# Side-chain swaps in a minibinder against a Hymenobacter DUF3828 protein

The target, a DUF3828 domain-containing protein from Hymenobacter: MRHTLTIGVLLTALAACQGPQAEQPAAAPVVAETTAAPTAPVPAAPDPTPAADTAQARQWLITSIEDNFKEENDGKNIDPDNPRSIYTRQYIEYKLDAIQLEYGGEEEDAAFHKKWDTRYQTQYVGTGSFLFSGQDYGTVKVTRCALKTRTKDNGLLFAVTTRDLTYKVDGKGDIKVIKTPDGYKIDDVLEY

The starting design, a 64-residue minibinder: MSPEDRERQSAFLKKISNGEFPSPEEVLRWVEENIKLLPYFSPDDSIVIERIITAKVEELRRQQ

Predicted complex (target, then binder):
């Protein structure tokens, strides 16, 4: 039911085309070379210890993965315009571009690598759905979530294993979590 | 989803991406006529389908 409604809205919106609104990336980033006259906000709370930060990120990740597969959350997290997504916008764009390669040709493949190779280990982006899931899924549980390393940009890389209890399928990958002003986000998923 | 349904979905998406259409409007018309012949799409698939259609329409507009 939701899919039928969504697709109908898509076709109408494309036919009515408001112009490709996309031509206006926010002009120059408003971060115009640190013109921040007041350089610092009020003093921030003390940073958590590394162990506490890891534990918080780990619990957030487990909850986020398991909630992602619930019916009420279908489609919400892979929307690049959803600020409440569990993913960064950049990762959503990257993974969606990778999924599209399955349906494109060599020109699309070359453009993908030109765009993403300097930002991601593109050999690990995977050929399937987000979070190494199948097209069909049921109740998904995290069966392993172990810190592998801290990345140079203060992200946390977790080795993650999942099990779909409905379809009896295991998933496996490494997931990078970063802390943003909007909370924790997944910024990379390495699918081996 | 059955393997047959998966193949039909894949063929539909490949036709959009790789197919030759004379205009953006023809892409949209073809999609409208053919999408109702396909099995159920997940919400995640619907977002991917939207991106593929949008990318094709924009490509064709740039070529005009």

In the starting complex, the binder's third helix lay against target residues I78, L96, I99 and Q100, with binder R51 forming salt bridges to target E93 and D97. The first helix gathered around the target's Y103 and reached its loop at Q135. The second helix and the following loop met the target's N-terminal stretch, from H3 to L14. All structures and changes in binding described here were computed, and none was measured in a lab.

Round 1. S42T, in the binder loop before helix 3, ranked about the same as the start. The serine had no consistent contact with the target, and threonine, larger by a methyl group, only grazed target Q135. The start remained the running best.

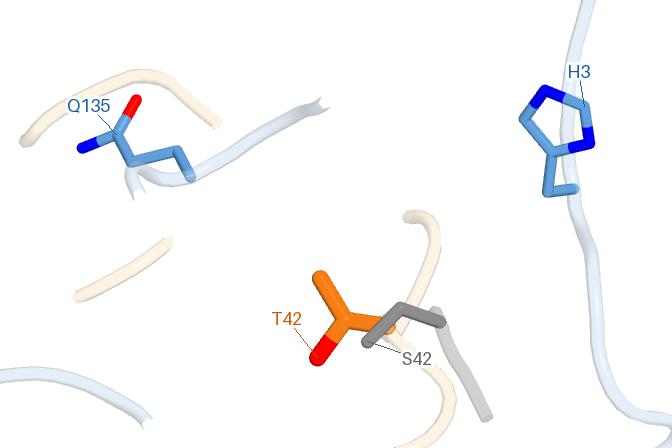
The S42T swap near target H3 and Q135, with the old side chain in gray, the new one in orange and target residues in blue. Each close-up shows one of several predicted models, with close polar atoms joined by dashes; the text counts only contacts that most of the models share.

Round 2. Y40P, in the same loop, ranked better and became the running best. Tyrosine had rested against target H3, while proline found no lasting partner. Nearby, binder D44 moved its hydrogen bond from the backbone of target G75 to that of F130, binder D45 bonded to target Q135, and binder I47 met target L96. Proline restricts the backbone, so it may have helped by shaping the approach to helix 3.

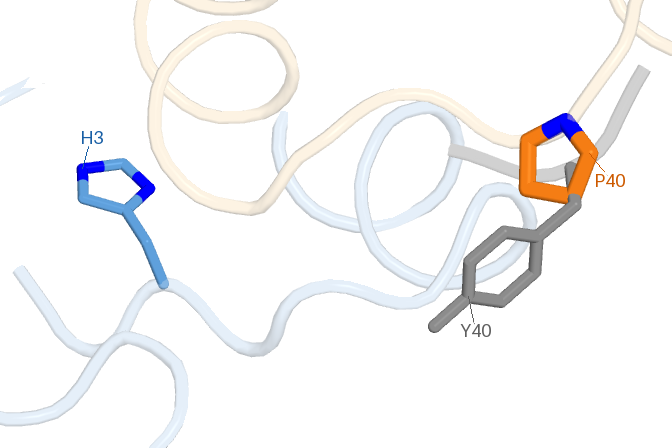
The Y40P swap beside target H3.

Round 3. With S17Y in helix 1, the design was less likely to bind, by the model, and the swap was dropped. Serine had hydrogen-bonded to the backbone of target Y103. Tyrosine instead lay across target Y103, G104 and E108, the pose shifted, and binder N18 lost its own bond to that backbone. A small polar side chain probably fitted this close approach better than a bulky ring.

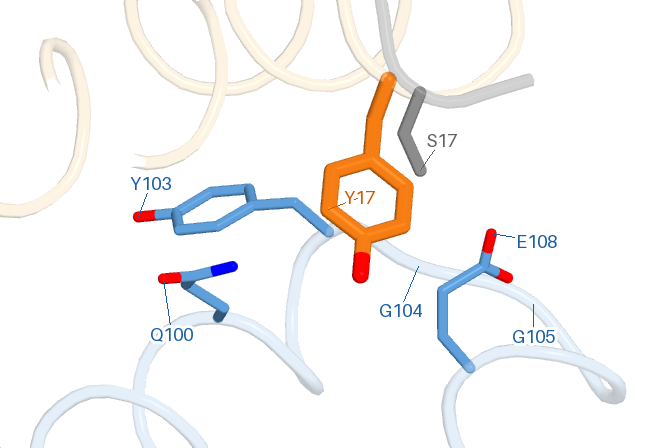
The S17Y swap among target Q100, Y103, G104, G105 and E108.

Round 4. D44E, near the start of helix 3, ranked far better and was carried forward with Y40P. Aspartate had touched target I78 and hydrogen-bonded to S129 and the F130 backbone. Glutamate settled against I78, I99 and F130, while binder D45 switched its hydrogen bond from target Q135 to Y103. The extra methylene plausibly let the side chain cover more nonpolar surface while keeping an acidic tip.

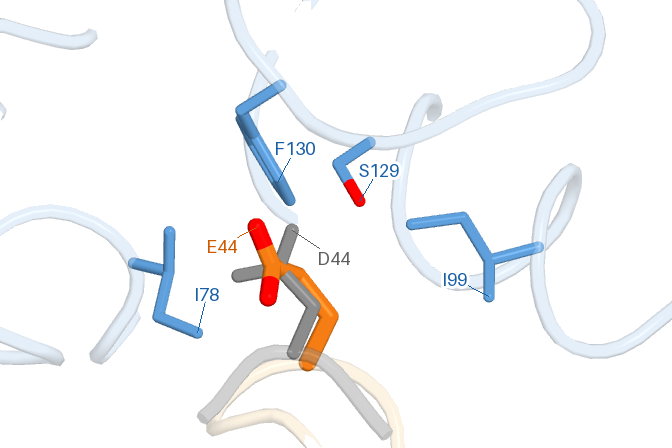
The D44E swap with target I78, I99, S129 and F130.

Round 5. L13Y+I47F+I52N, spanning helices 1 and 3, ranked worse and was set aside. Tyrosine kept leucine's contact with target Y103 and added a hydrogen bond to Q100. Phenylalanine extended beyond target I78 to D79, P80 and L96. Asparagine, however, gave up isoleucine's hold on target Q100 and Y103, and the binder moved. That lost nonpolar contact is a reasonable suspect, but the effects of the three swaps cannot be separated.

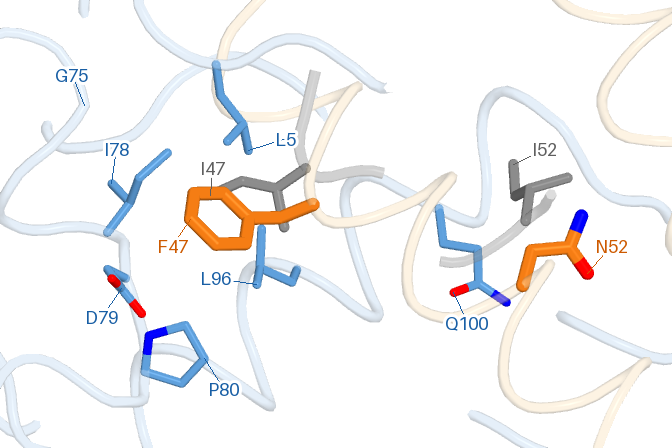
The I47F and I52N swaps near target I78, D79, P80, L96 and Q100.

Round 6. D45E in helix 3 lowered the predicted likelihood of binding and was not kept. Aspartate's hydrogen bond to target Y103 gave way to glancing contact with Y103 and Q135. Binder R6 and N18 also lost their bonds to Y103. The longer side chain may have carried the carboxylate past its partner, so the same swap that helped at position 44 hurt next door.

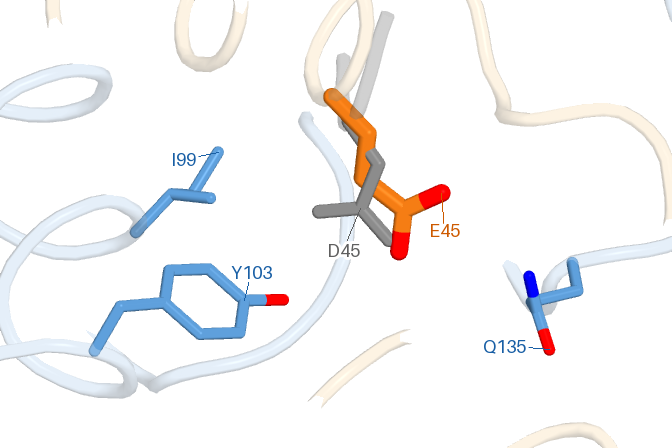
The D45E swap with target I99, Y103 and Q135.

Round 7. M1R, at the binder's N-terminus, ranked worse, and methionine stayed. The backbone of M1 had hydrogen-bonded to target D136, whereas arginine only brushed Q135 and D136. Placing a positive side chain near that acidic residue produced no salt bridge in return.

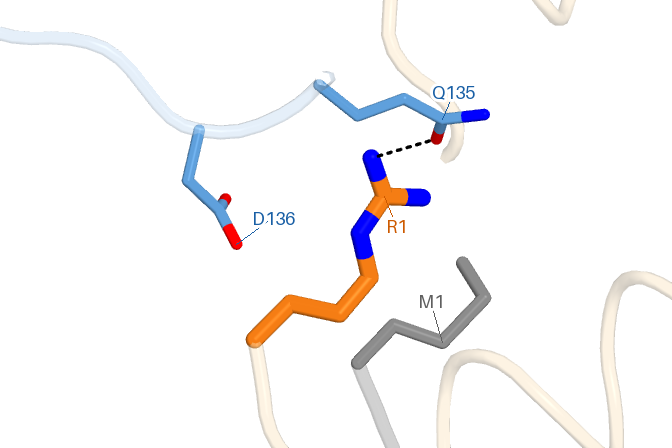
The M1R swap beside target Q135 and D136.

Round 8. M1L also ranked below the running best. Leucine preserved the backbone bond to target D136, but the pose shifted and binder R6 lost its hydrogen bond to target Y103. Keeping the D136 bond was therefore not enough, and the contacts do not clearly explain the preference for methionine.

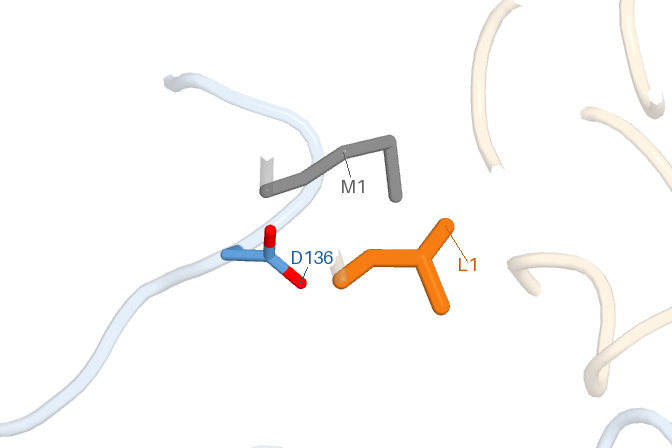
The M1L swap beside target D136.

Round 9. R6M in helix 1 left the ranking about level and was not adopted. Arginine's hydrogen bond to target Y103 was replaced by methionine resting against Q135. This suggests that the bond was dispensable or easily compensated, making its loss a weak explanation for other results.

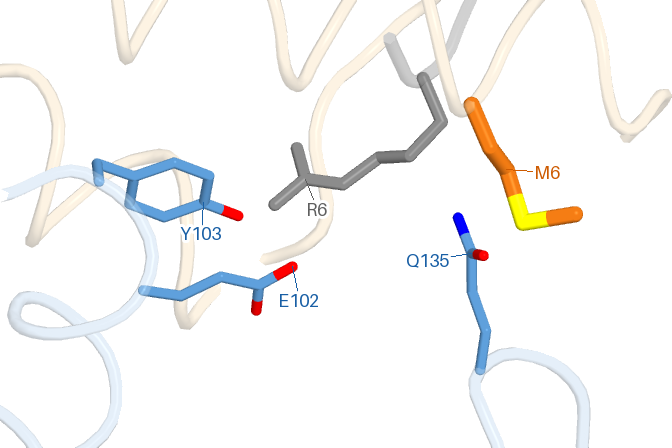
The R6M swap near target E102, Y103 and Q135.

Round 10. E44M in helix 3 made the design far less likely to bind, by the model, so glutamate stayed. Methionine touched target I78 and S129 but let go of I99 and F130. The pose changed, with binder P43 leaving target G75 and binder D45 losing its bond to target Y103. Since both a shorter acid and a long nonpolar residue fared worse than glutamate, this position appeared to need reach and a polar end together.

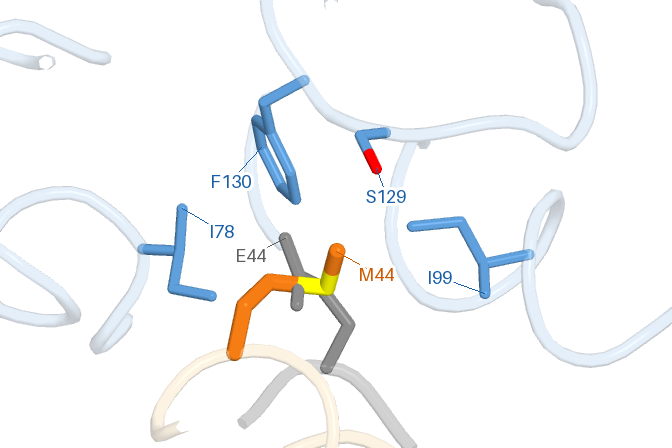
The E44M swap with target I78, I99, S129 and F130.

Round 11. V48Q, a turn further along helix 3, ranked far worse and was discarded. Valine had nestled against target Q100 and Y103. With glutamine, the binder could not be placed reliably, so there were no new contacts to interpret. A longer, polar side chain was probably hard to accommodate in this snug spot, as burying an amide without partners is costly.

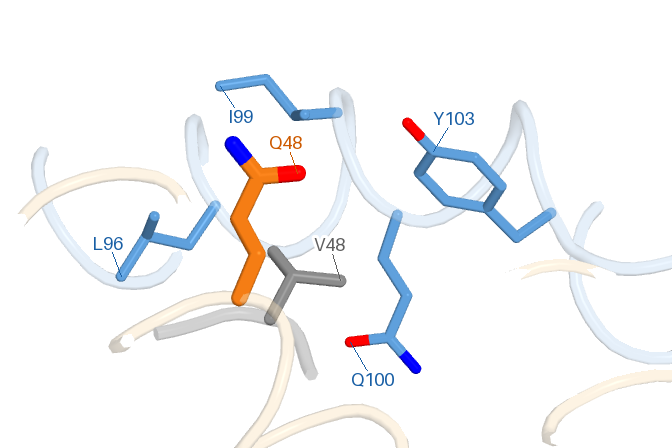
The V48Q swap among target L96, I99, Q100 and Y103.

Round 12. E50H in helix 3 made little difference to the ranking, and the running best stood. Glutamate had leaned on target L10, and histidine leaned on A13 instead. Neither formed a salt bridge or hydrogen bond with the target, so this looked like an even trade.

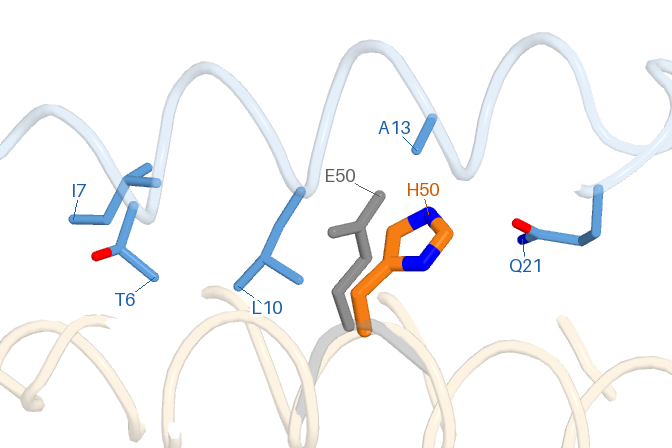
The E50H swap near target T6, I7, L10, A13 and Q21.

Round 13. Predicted binding became far less likely with L13R in helix 1, and leucine was retained. Like leucine, arginine lay against target Y103, and it even added a hydrogen bond. But binder R6 and N18 lost their bonds to that residue, and binder E44 slipped off target I78. A long, charged side chain may have disturbed the crowded surroundings of the ring more than its new bond could repay.

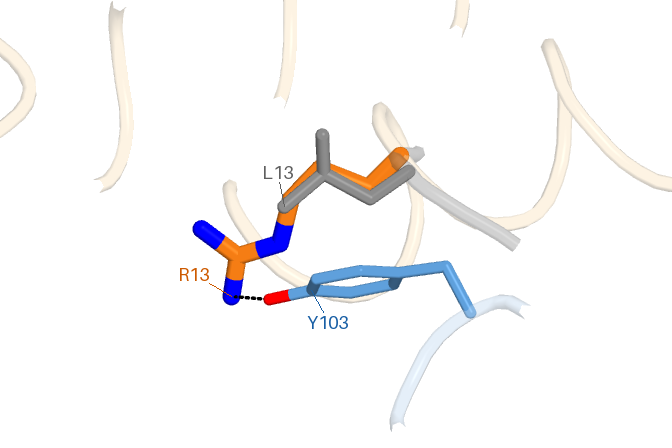
The L13R swap beside target Y103.

Round 14. T54Y, further down helix 3, ranked on a par with the running best and was left out. Threonine had only skimmed target L10, and tyrosine made no persistent contact. The larger ring apparently had nothing useful within reach.

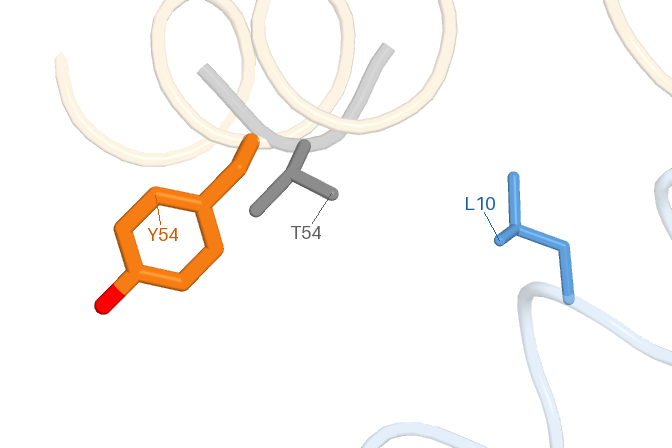
The T54Y swap near target L10.

Round 15. With N18H in helix 1, the design was about as likely to bind as before, by the model, and the swap was not kept. Histidine reproduced asparagine's hydrogen bond to the backbone of target Y103 and also touched G104. Both side chains can donate a hydrogen bond, which may be why they were interchangeable.

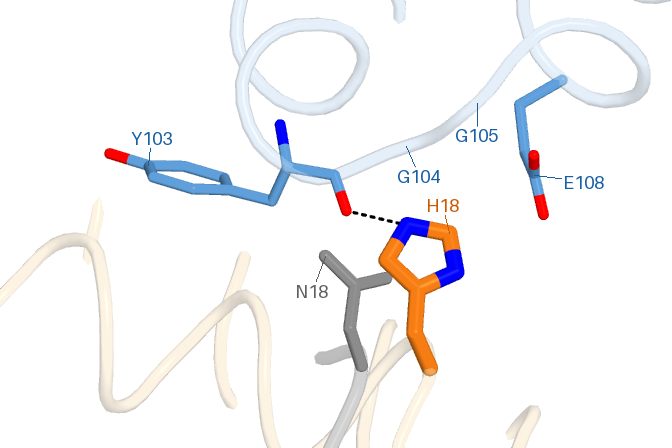
The N18H swap with target Y103, G104, G105 and E108.

Round 16. E32F in helix 2 ranked about the same, leaving the running best unchanged. Although E32 had touched target L11 in the starting design, by now neither glutamate nor phenylalanine engaged the target consistently. That probably explains why so large a change in chemistry mattered so little.

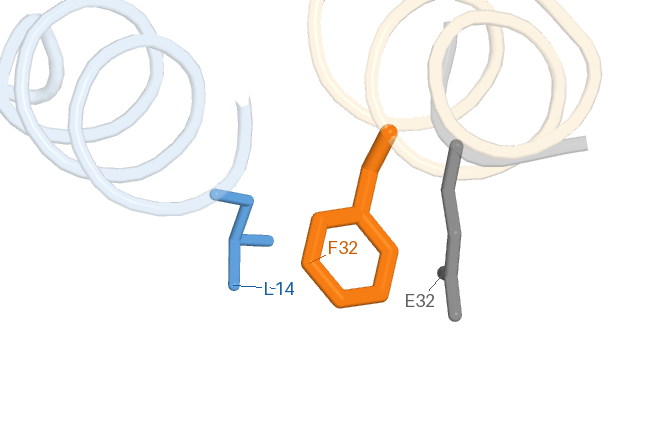
The E32F swap near target L14.

Round 17. D45L in helix 3 ranked better and joined Y40P+D44E in the running best. Leucine replaced aspartate's hydrogen bond to target Y103 with nonpolar contact against the same residue, and binder V48 traded Y103 for target I99. Set beside D45E, this suggests that the tyrosine was better served by a hydrophobic neighbor than by an acid of either length.

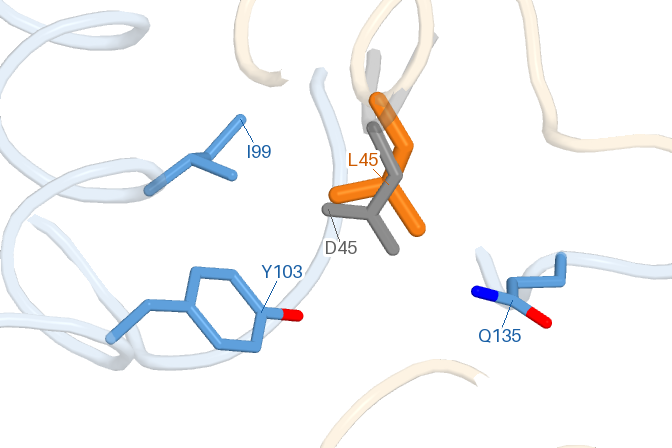
The D45L swap with target I99, Y103 and Q135.

Round 18. N18F+I49F+I53L, across helices 1 and 3, made binding more likely, by the model, and all three swaps were kept. F18 exchanged asparagine's bond to the target Y103 backbone for broad contact with Y103, G104 and G105. Position 49 stayed clear of the target, and position 53 moved its faint touch from target L14 to L10. Binder I35 left target I7, and binder R51 lost its salt bridge to target D97. Glycines leave the backbone open to a flat ring, making F18 a plausible contributor, but no variant tested it alone.

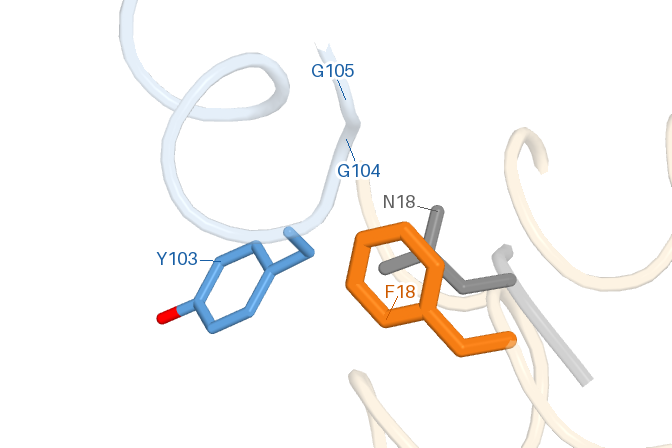
The N18F swap with target Y103, G104 and G105.

The best design overall carried N18F+Y40P+D44E+D45L+I49F+I53L. It ranked far better than the start, and its interface was predicted with confidence.

Its sequence: MSPEDRERQSAFLKKISFGEFPSPEEVLRWVEENIKLLPPFSPELSIVFERILTAKVEELRRQQ

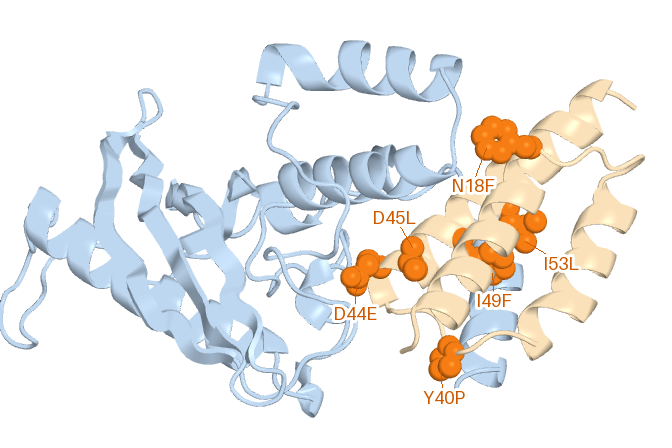
The whole final complex, with the target in pale blue, the binder in pale orange and the side chains that differ from the start as orange spheres.

Against this target, the predictions favored a largely hydrophobic collar around Y103. In the best design it came from binder L13, K14 and F18 on helix 1 and L45, V48 and I52 on helix 3, with the small S17 bonding to the tyrosine's backbone. Single swaps supported leucine at 13 and 45 and valine at 48, while the case for F18 and I52 rested on combined swaps.

Beside that collar, the predictions strongly favored glutamate at binder position 44, where it finally lay against target I99 and F130 and hydrogen-bonded to S129. Binder P43 and I47 covered target I78, and binder R51 paired with target E93, though none of these was varied alone. Proline was preferred at loop position 40 and methionine at position 1, whereas the swaps tried at 6, 32, 42, 50 and 54 changed little.

The changes to avoid most, by the model, were arginine at 13, glutamine at 48 and methionine at 44, followed by a bulky ring at 17, a longer acid at 45, and arginine or leucine at 1. Around the target's Y103, well-fitted nonpolar contact generally appeared to count for more than an extra hydrogen bond.